# Reshaping a nanobody interface against a TNase-like protein

The starting design was a 125-residue nanobody lying across helices and strands of a TNase-like domain-containing protein from unclassified Candidatus Gastranaerophilales. All structures and binding changes were computed, not measured experimentally.

Target: MKTKLLLCFFSLLFISQYAFCTPLLPVDFEYVVDGDTIQVNSNKSSYRVRLYGIDCFEAKQNNRSAKQAKYFNITEDQVVCKGIKAREILKDKIGQQQKLFLKVYSVDHYGRMIAEPYITDFLFFKTNLSKYMNKSGLCSTYVWKGMKTKN

Starting nanobody: EVQLQASGGGFVQPGGSLRLSCAASGYTFSRYRIGWFRQAPGKEREFVSAIIGRLLSTTYYADSVKGRFTISRDNSKNTVYLQMNSLRAEDTATYYCAPLNPYSTSVSSYPEDYWGQGTQVTVSS

Here is the predicted structure of the unmutated complex.
């Protein structure tokens, strides 16, 4: 699994499996909602995107921030501070760029996408924003069970 | 417009070390997206290393320098450093620092006057 994406590019022995890598959906960036949520535009429609595979600290006090505070053994104010910082890190990374590329895993009834967004850094280098936000230490990795069943 | 001044080059024996500096004198946006490039005589300019991001940095290295070179940034001095260890003769080149454009797909897309004078690194026994 860890090397399958690389083999998709260099191995043609199982063309039916690796030749059909999930295509990236180009979208126009609108704004960051929080550390694991952004708003984008595609074909004149605006969509909320939840960053696949991460769960960031909450940026406001709510039932989730209270659960996070208990789980991490910190105060709820510390949770919210970390959530605001996570939001600012994602805003800073995207900066003034207007294009993102989504690896979409699912779409719910409301048209919200569960996806890994990619952004170009320079030359041909791209960053997976879900993995980037995990590196911040402000977003934990987890496999969301709904993503396994693809709607 | 950002003006970048590369410095710290010199003569060094193989296995030696040098630290290059890239000081920014313009507005702050470009100072968080800095790359090092080098050009040996008769060769094309090539990518060496990059540091991108204000709040959480991502670093990149060409395969030829991974493990030997380390890029870092001191925001209080608006300066990016390239620590070069275990230097080899093939590292001999003029080294340039430059802002990185996310829309550029090749080194040759930058105009020649974009690069400035650079700083010479010579590795010879």
């Amino acid at each position: 699994m860890k090397t399958k994406l690389l083999l998709c590019f260099f191995s043609l022995l199982f063309i039916s499996q690796y030749a059909f890598c999930t295509p990236l959906l180009p979208v126009d960036f609108e704004y960051v909602v929080d550390g694991d949520t952004i708003q984008v535009n595609s074909n004149k429609s605006s969509y909320r995107v939840r960053l696949y595979g991460i769960d960031c600290f909450e940026a406001k006090q709510n039932n989730r921030s209270a659960k996070q505070a208990k789980y991490f053994n910190i105060t709820e104010d510390q949770v919210v501070c970390k959530g605001i910082k996570a939001r600012e890190i994602l805003k800073d990374k995207i900066g003034q760029q207007q294009k993102l590329f989504l690896k979409v895993y699912s779409v719910d009834h409301y048209g919200r996408m569960i996806a890994e967004p990619y952004i170009t850094d320079f030359l041909f280098f791209k960053t997976n924003l879900s993995k980037y936000m995990n590196k911040s230490g402000l977003c934990s990795t987890y496999v969301w069970k709904g993503m396994k069943t693809k709607n | 417009e950002v003006q970048l001044q590369a410095s710290g080059g010199g003569f060094v024996q193989p296995g030696g070390s040098l630290r290059l500096s890239c000081a920014a004198s313009g507005y702050t946006f470009s100072r968080y997206r800095i790359g090092w490039f080098r050009q040996a005589p008769g060769k094309e300019r090539e990518f060496v290393s990059a540091i991108i991001g204000r709040l959480l940095s991502t670093t990149y290295y060409a395969d030829s320098v991974k493990g030997r070179f380390t890029i870092s940034r001191d925001n209080s001095k608006n300066t990016v450093y390239l620590q070069m260890n275990s230097l080899r003769a093939e590292d001999t080149a003029t080294y340039y620092c430059a802002p990185l454009n996310p829309y550029s797909t090749s080194v040759s897309s930058y105009p020649e006057d974009y690069w400035g004078q650079g700083t010479q690194v010579t590795v010879s026994s």

Numbering is sequential along each chain, and residues belong to the nanobody unless marked as the target's. In the CDR2 loop, Leu55 and Leu56 lay against a helical patch including target Ile89, Asp92 and Tyr132. Framework Phe47 and Tyr60 met target Phe122 and Phe125, while Arg33 in CDR1 hydrogen-bonded to the backbone of target Asp121. Each design was made from the best so far, called the parent, and compared with it.

## 1. Tyrosine 32 to glutamine

Tyr32 in CDR1 had no consistent target contact. With glutamine there, the design was predicted to bind better and became the parent. Gln32 hydrogen-bonded to the backbone of target Asp92 and Lys93, suggesting that a flexible amide reached groups the ring could not.

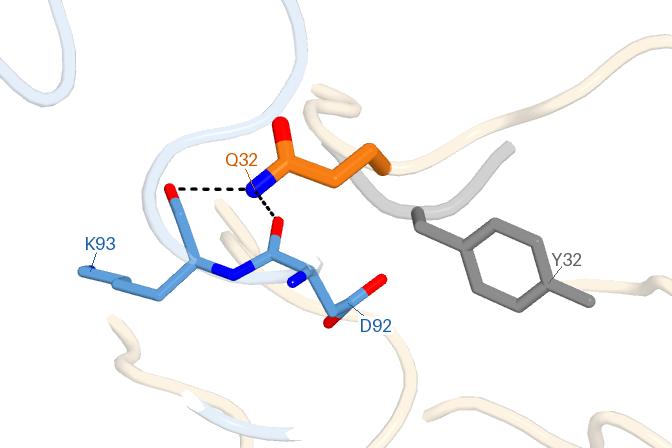
Tyrosine 32 (gray) to glutamine (orange), with target Asp92 and Lys93 (blue). Here and below, any dashes link polar atoms that lie close in one sampled model; the discussion ignores those that don't recur across predictions.

## 2. Isoleucine 52 to leucine

Ile52 in CDR2 rested against target Asp121. Its isomer greatly underperformed in silico. Leu52 kept that contact, so the contacts leave the loss unexplained; isoleucine's shape may support the loop.

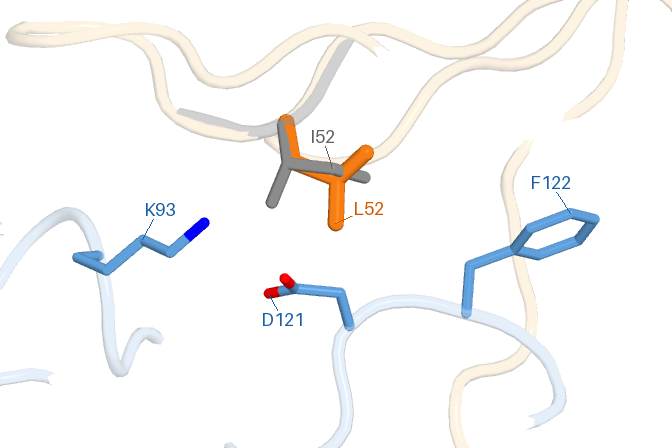
Isoleucine 52 to leucine, with target Lys93, Asp121 and Phe122.

## 3. Arginine 54 to asparagine, threonine 58 to tyrosine

In CDR2, Arg54 formed a salt bridge with target Asp92, and Thr58 hydrogen-bonded to target Lys93. The modelled interaction became much weaker, with no reliable binding arrangement. Lost charge pairing or tyrosine's bulk could be responsible.

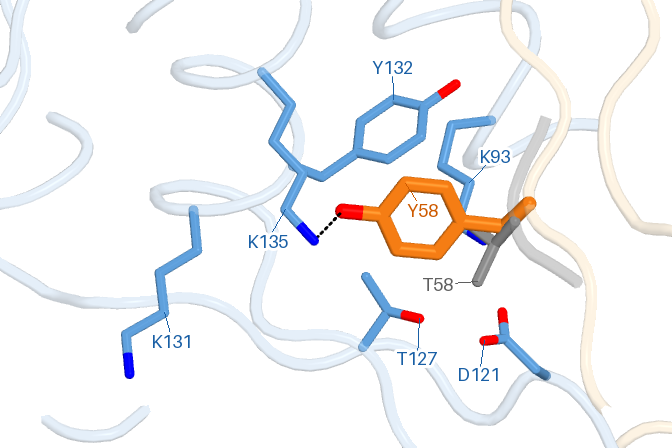
Threonine 58 to tyrosine, with target residues including Lys93, Asp121 and Thr127.

## 4. Proline 102 to asparagine

Pro102 in CDR3 leaned on target Gln97. The substitution was expected to reduce affinity. Asn102 only grazed that residue and target Thr120 through Leu123, so its amide apparently found no firm partner.

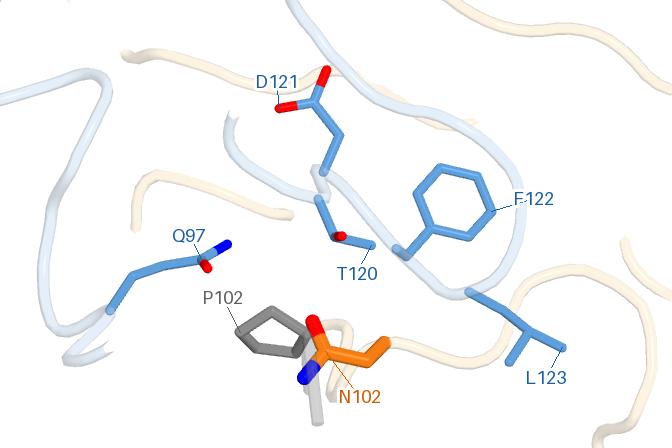
Proline 102 to asparagine, with target Gln97 and Thr120 through Leu123.

## 5. Isoleucine 52 to arginine, leucine 55 to valine, leucine 56 to isoleucine, threonine 105 to aspartate

Ile52 touched target Asp121, both leucines covered the helical patch, and Thr105 in CDR3 brushed target Leu123. The design was predicted to bind far worse and could not be placed confidently. Reshaping three CDR2 packing residues at once probably spoiled the fit.

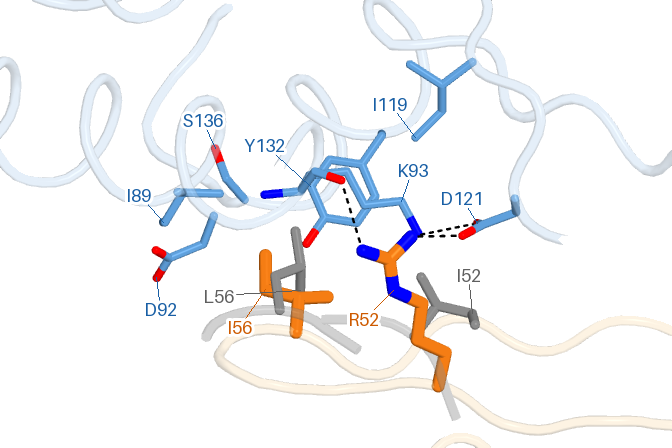
Leucine 56 to isoleucine and isoleucine 52 to arginine, with target residues including Ile89, Asp121 and Tyr132.

## 6. Tyrosine 103 to serine

Tyr103 in CDR3 hydrogen-bonded to the backbone of target Gln98. Predicted binding was essentially unchanged, and the parent was retained. Ser103 made no lasting contact, suggesting that the bond contributed little.

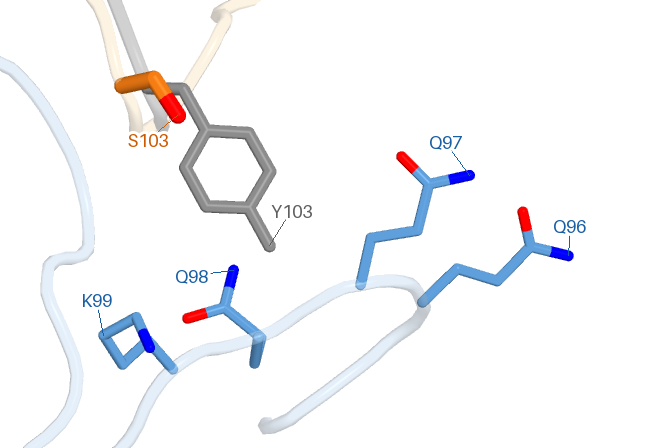
Tyrosine 103 to serine, with target Gln96 through Lys99.

## 7. Alanine 50 to aspartate, isoleucine 52 to tyrosine

Ala50 in CDR2 had no persistent contact in the parent, while Ile52 met target Asp121. The pair was predicted to destabilize the complex severely, and no dependable arrangement emerged. A carboxylate near target Phe122 may have been unfavorable, or the tyrosine too large.

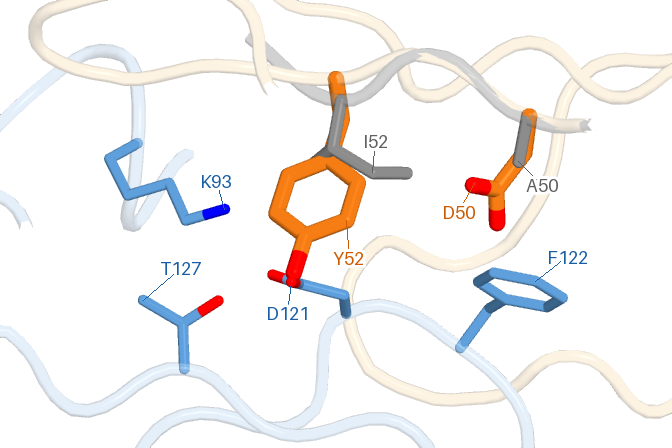
Isoleucine 52 to tyrosine and alanine 50 to aspartate, overlaid on the parent's pose, with target Lys93, Asp121, Phe122 and Thr127.

## 8. Alanine 50 to methionine

Here the same alanine alone was replaced, by a long nonpolar residue. The design underperformed badly in silico, its placement uncertain. The position probably has little room, whatever the side chain's polarity.

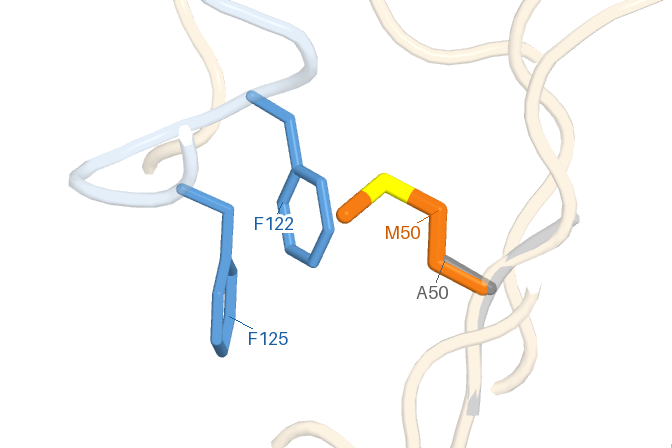
Alanine 50 to methionine, overlaid on the parent's pose, with target Phe122 and Phe125.

## 9. Leucine 55 to isoleucine, leucine 100 to glycine, proline 102 to glycine, serine 104 to tyrosine

Leu55 touched target Glu88, Ile89 and Asp92. In CDR3, Leu100 met target Phe122, Pro102 met target Gln97, and Ser104 skimmed target Leu123. Together the substitutions were expected to enhance affinity, and all were carried forward.

Ile55 preserved leucine's contacts, while the new CDR3 residues touched the target only lightly. Arg33 gained a hydrogen bond to the backbone of target Ile94 and Phe47 reached target Leu123, although Leu56 lost target Lys135 and Tyr103 its bond to the target backbone. The glycines may have let the nanobody settle differently, but no single substitution can be credited.

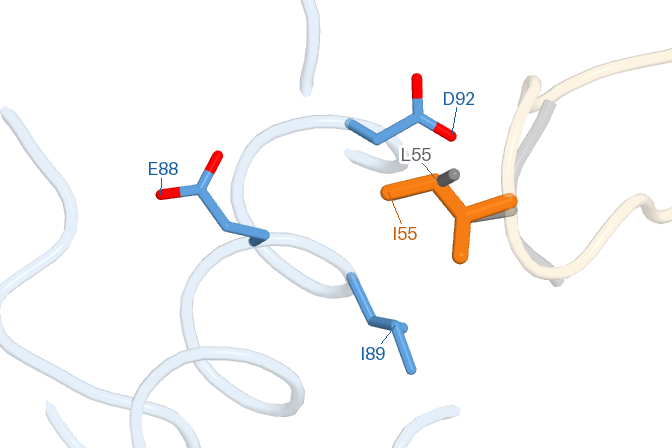
Leucine 55 to isoleucine, with target Glu88, Ile89 and Asp92.

## 10. Arginine 33 to asparagine, asparagine 101 to histidine, tyrosine 103 to threonine, threonine 105 to lysine

Arg33 hydrogen-bonded to the backbone of target Lys93, Ile94 and Asp121, and Tyr103 to target Gln98; Asn101 and Thr105 made glancing contacts. The modelled interaction weakened sharply. Asn33 scarcely reached target Asp121, Thr103 lost contact, and His101 and Lys105 remained peripheral. Losing arginine's bonds is a plausible cause, though it was not isolated.

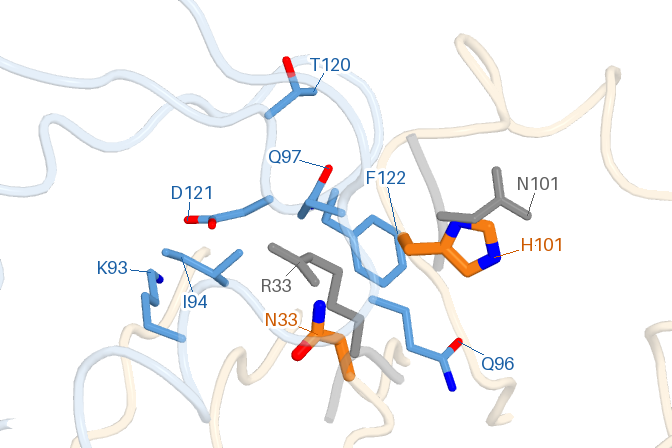
Arginine 33 to asparagine and asparagine 101 to histidine, with target residues including Lys93, Ile94 and Asp121.

## 11. Leucine 56 to phenylalanine, alanine 98 to methionine, glycine 100 to tyrosine, valine 107 to phenylalanine

Leu56 nestled among target Ile89, Tyr132 and Ser136, while the three CDR3 residues grazed target Phe122 or Leu123. The design was predicted to bind much worse and had no well-defined placement. Every substitution added bulk, so crowding seems likely.

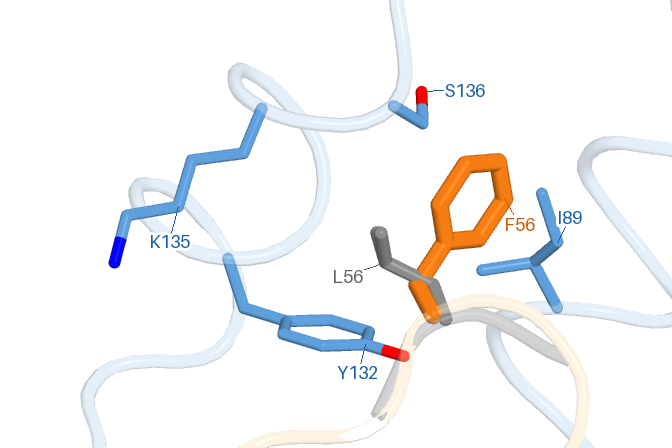
Leucine 56 to phenylalanine, overlaid on the parent's pose, with target Ile89, Tyr132, Lys135 and Ser136.

## 12. Phenylalanine 29 to serine, serine 57 to proline

Neither Phe29 in CDR1 nor Ser57 in CDR2 consistently touched the target. The design outperformed the parent in silico and replaced it. The new residues also lacked steady contacts, so the effect was presumably indirect. Proline restricts backbone rotation and might have steadied neighboring Leu56, although Ser29 could equally matter.

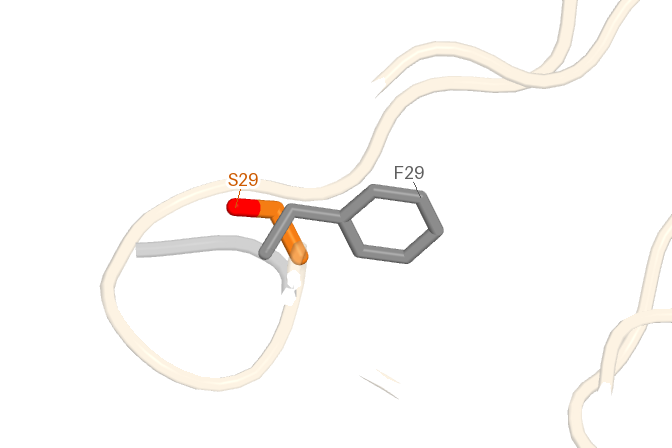
Phenylalanine 29 to serine, with no target residue near enough to draw.

## 13. Leucine 56 to isoleucine, glycine 100 to leucine

Leu56 occupied the helical patch, and Gly100 lightly touched target Phe122. These substitutions were expected to reduce affinity greatly. Ile56 kept the same partners, and Leu100 and Tyr60 gained packing against target Phe122, but framework Phe37 lost that residue and Phe47 lost target Leu123. Leu100 may have displaced framework packing, or isoleucine's branching may have fitted poorly.

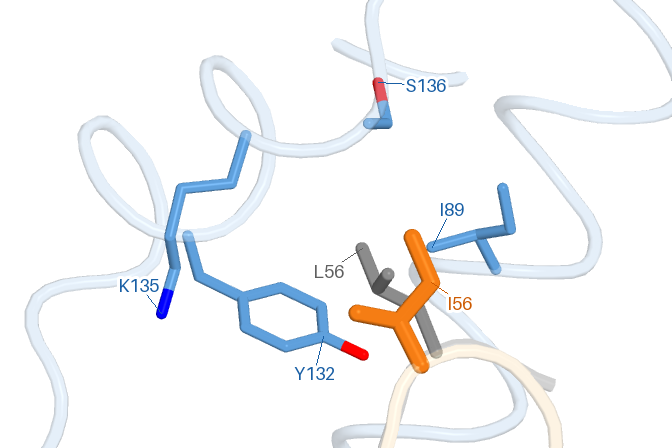
Leucine 56 to isoleucine, with target Ile89, Tyr132, Lys135 and Ser136.

## 14. Glycine 102 to serine

The backbone of Gly102 hydrogen-bonded to target Gln97. With serine, the modelled interaction was about as strong, and the parent stayed. Ser102 kept that bond and added another through its hydroxyl, which perhaps merely replaced a bond to water.

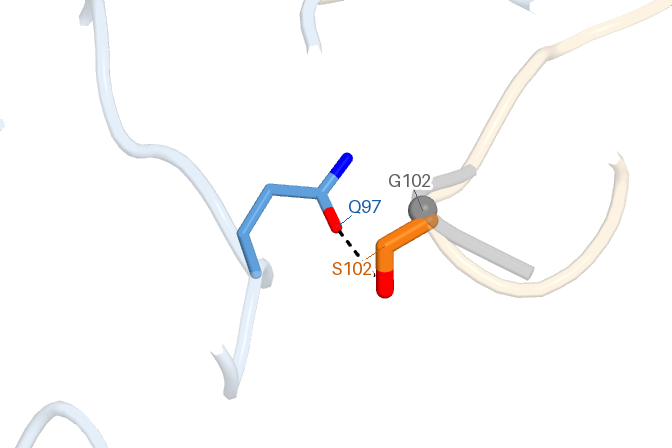
Glycine 102 to serine, with target Gln97.

## 15. Arginine 33 to glycine, tyrosine 103 to glutamate

Arg33 bridged the backbone of target Lys93, Ile94 and Asp121, whereas Tyr103 only brushed target Gln98. The pair was predicted to destabilize the complex greatly. Gly33 merely grazed target Phe122, and Glu103 had no stable partner. Since position 103 had tolerated serine, arginine's removal was the likelier cause.

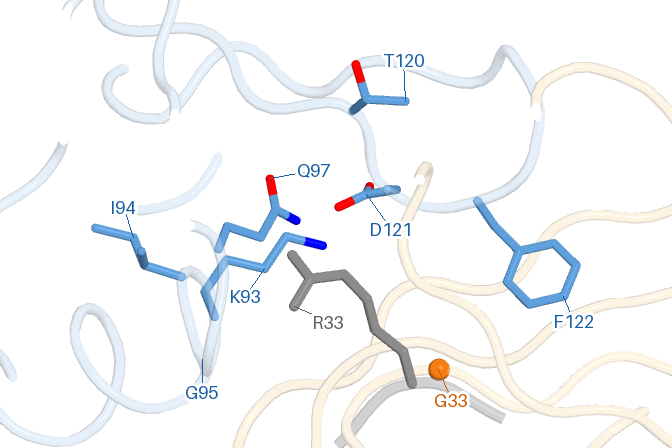
Arginine 33 to glycine, with target residues including Lys93, Ile94, Gln97 and Asp121.

## What the target wants from a binder

Design 12 was best overall, with a confidently modelled interface and far better predicted binding than the start. It carried Ser29, Gln32, Ile55, Pro57, Gly100, Gly102 and Tyr104.

Final nanobody: EVQLQASGGGFVQPGGSLRLSCAASGYTSSRQRIGWFRQAPGKEREFVSAIIGRILPTTYYADSVKGRFTISRDNSKNTVYLQMNSLRAEDTATYYCAPGNGYYTSVSSYPEDYWGQGTQVTVSS

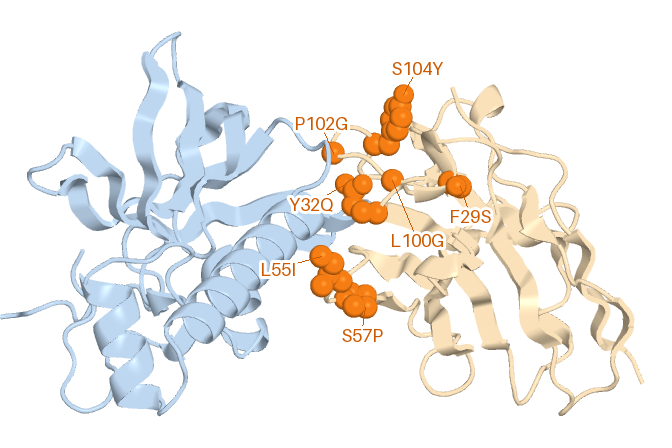
The final complex, with the target pale blue, the nanobody pale orange and substituted side chains as orange spheres.

The predictions favor aliphatic Ile55 and Leu56 on the helical patch, and aromatic Phe37, Phe47 and Tyr60 against the hydrophobic surface of target Phe122, Leu123 and Phe125. Between these patches, they favor a long hydrogen-bond donor, Arg33, reaching the target backbone, with glutamine beside it at 32 and isoleucine specifically at 52. Arg54 and Thr58 add polar contacts with target Asp92 and Lys93.

The predictions disfavor enlarging Ala50 and, on the evidence of combined substitutions, shortening Arg33, replacing Leu56 or returning bulk to position 100. Adding or removing a peripheral CDR3 hydrogen bond made little predicted difference, so preserving the central fit comes first.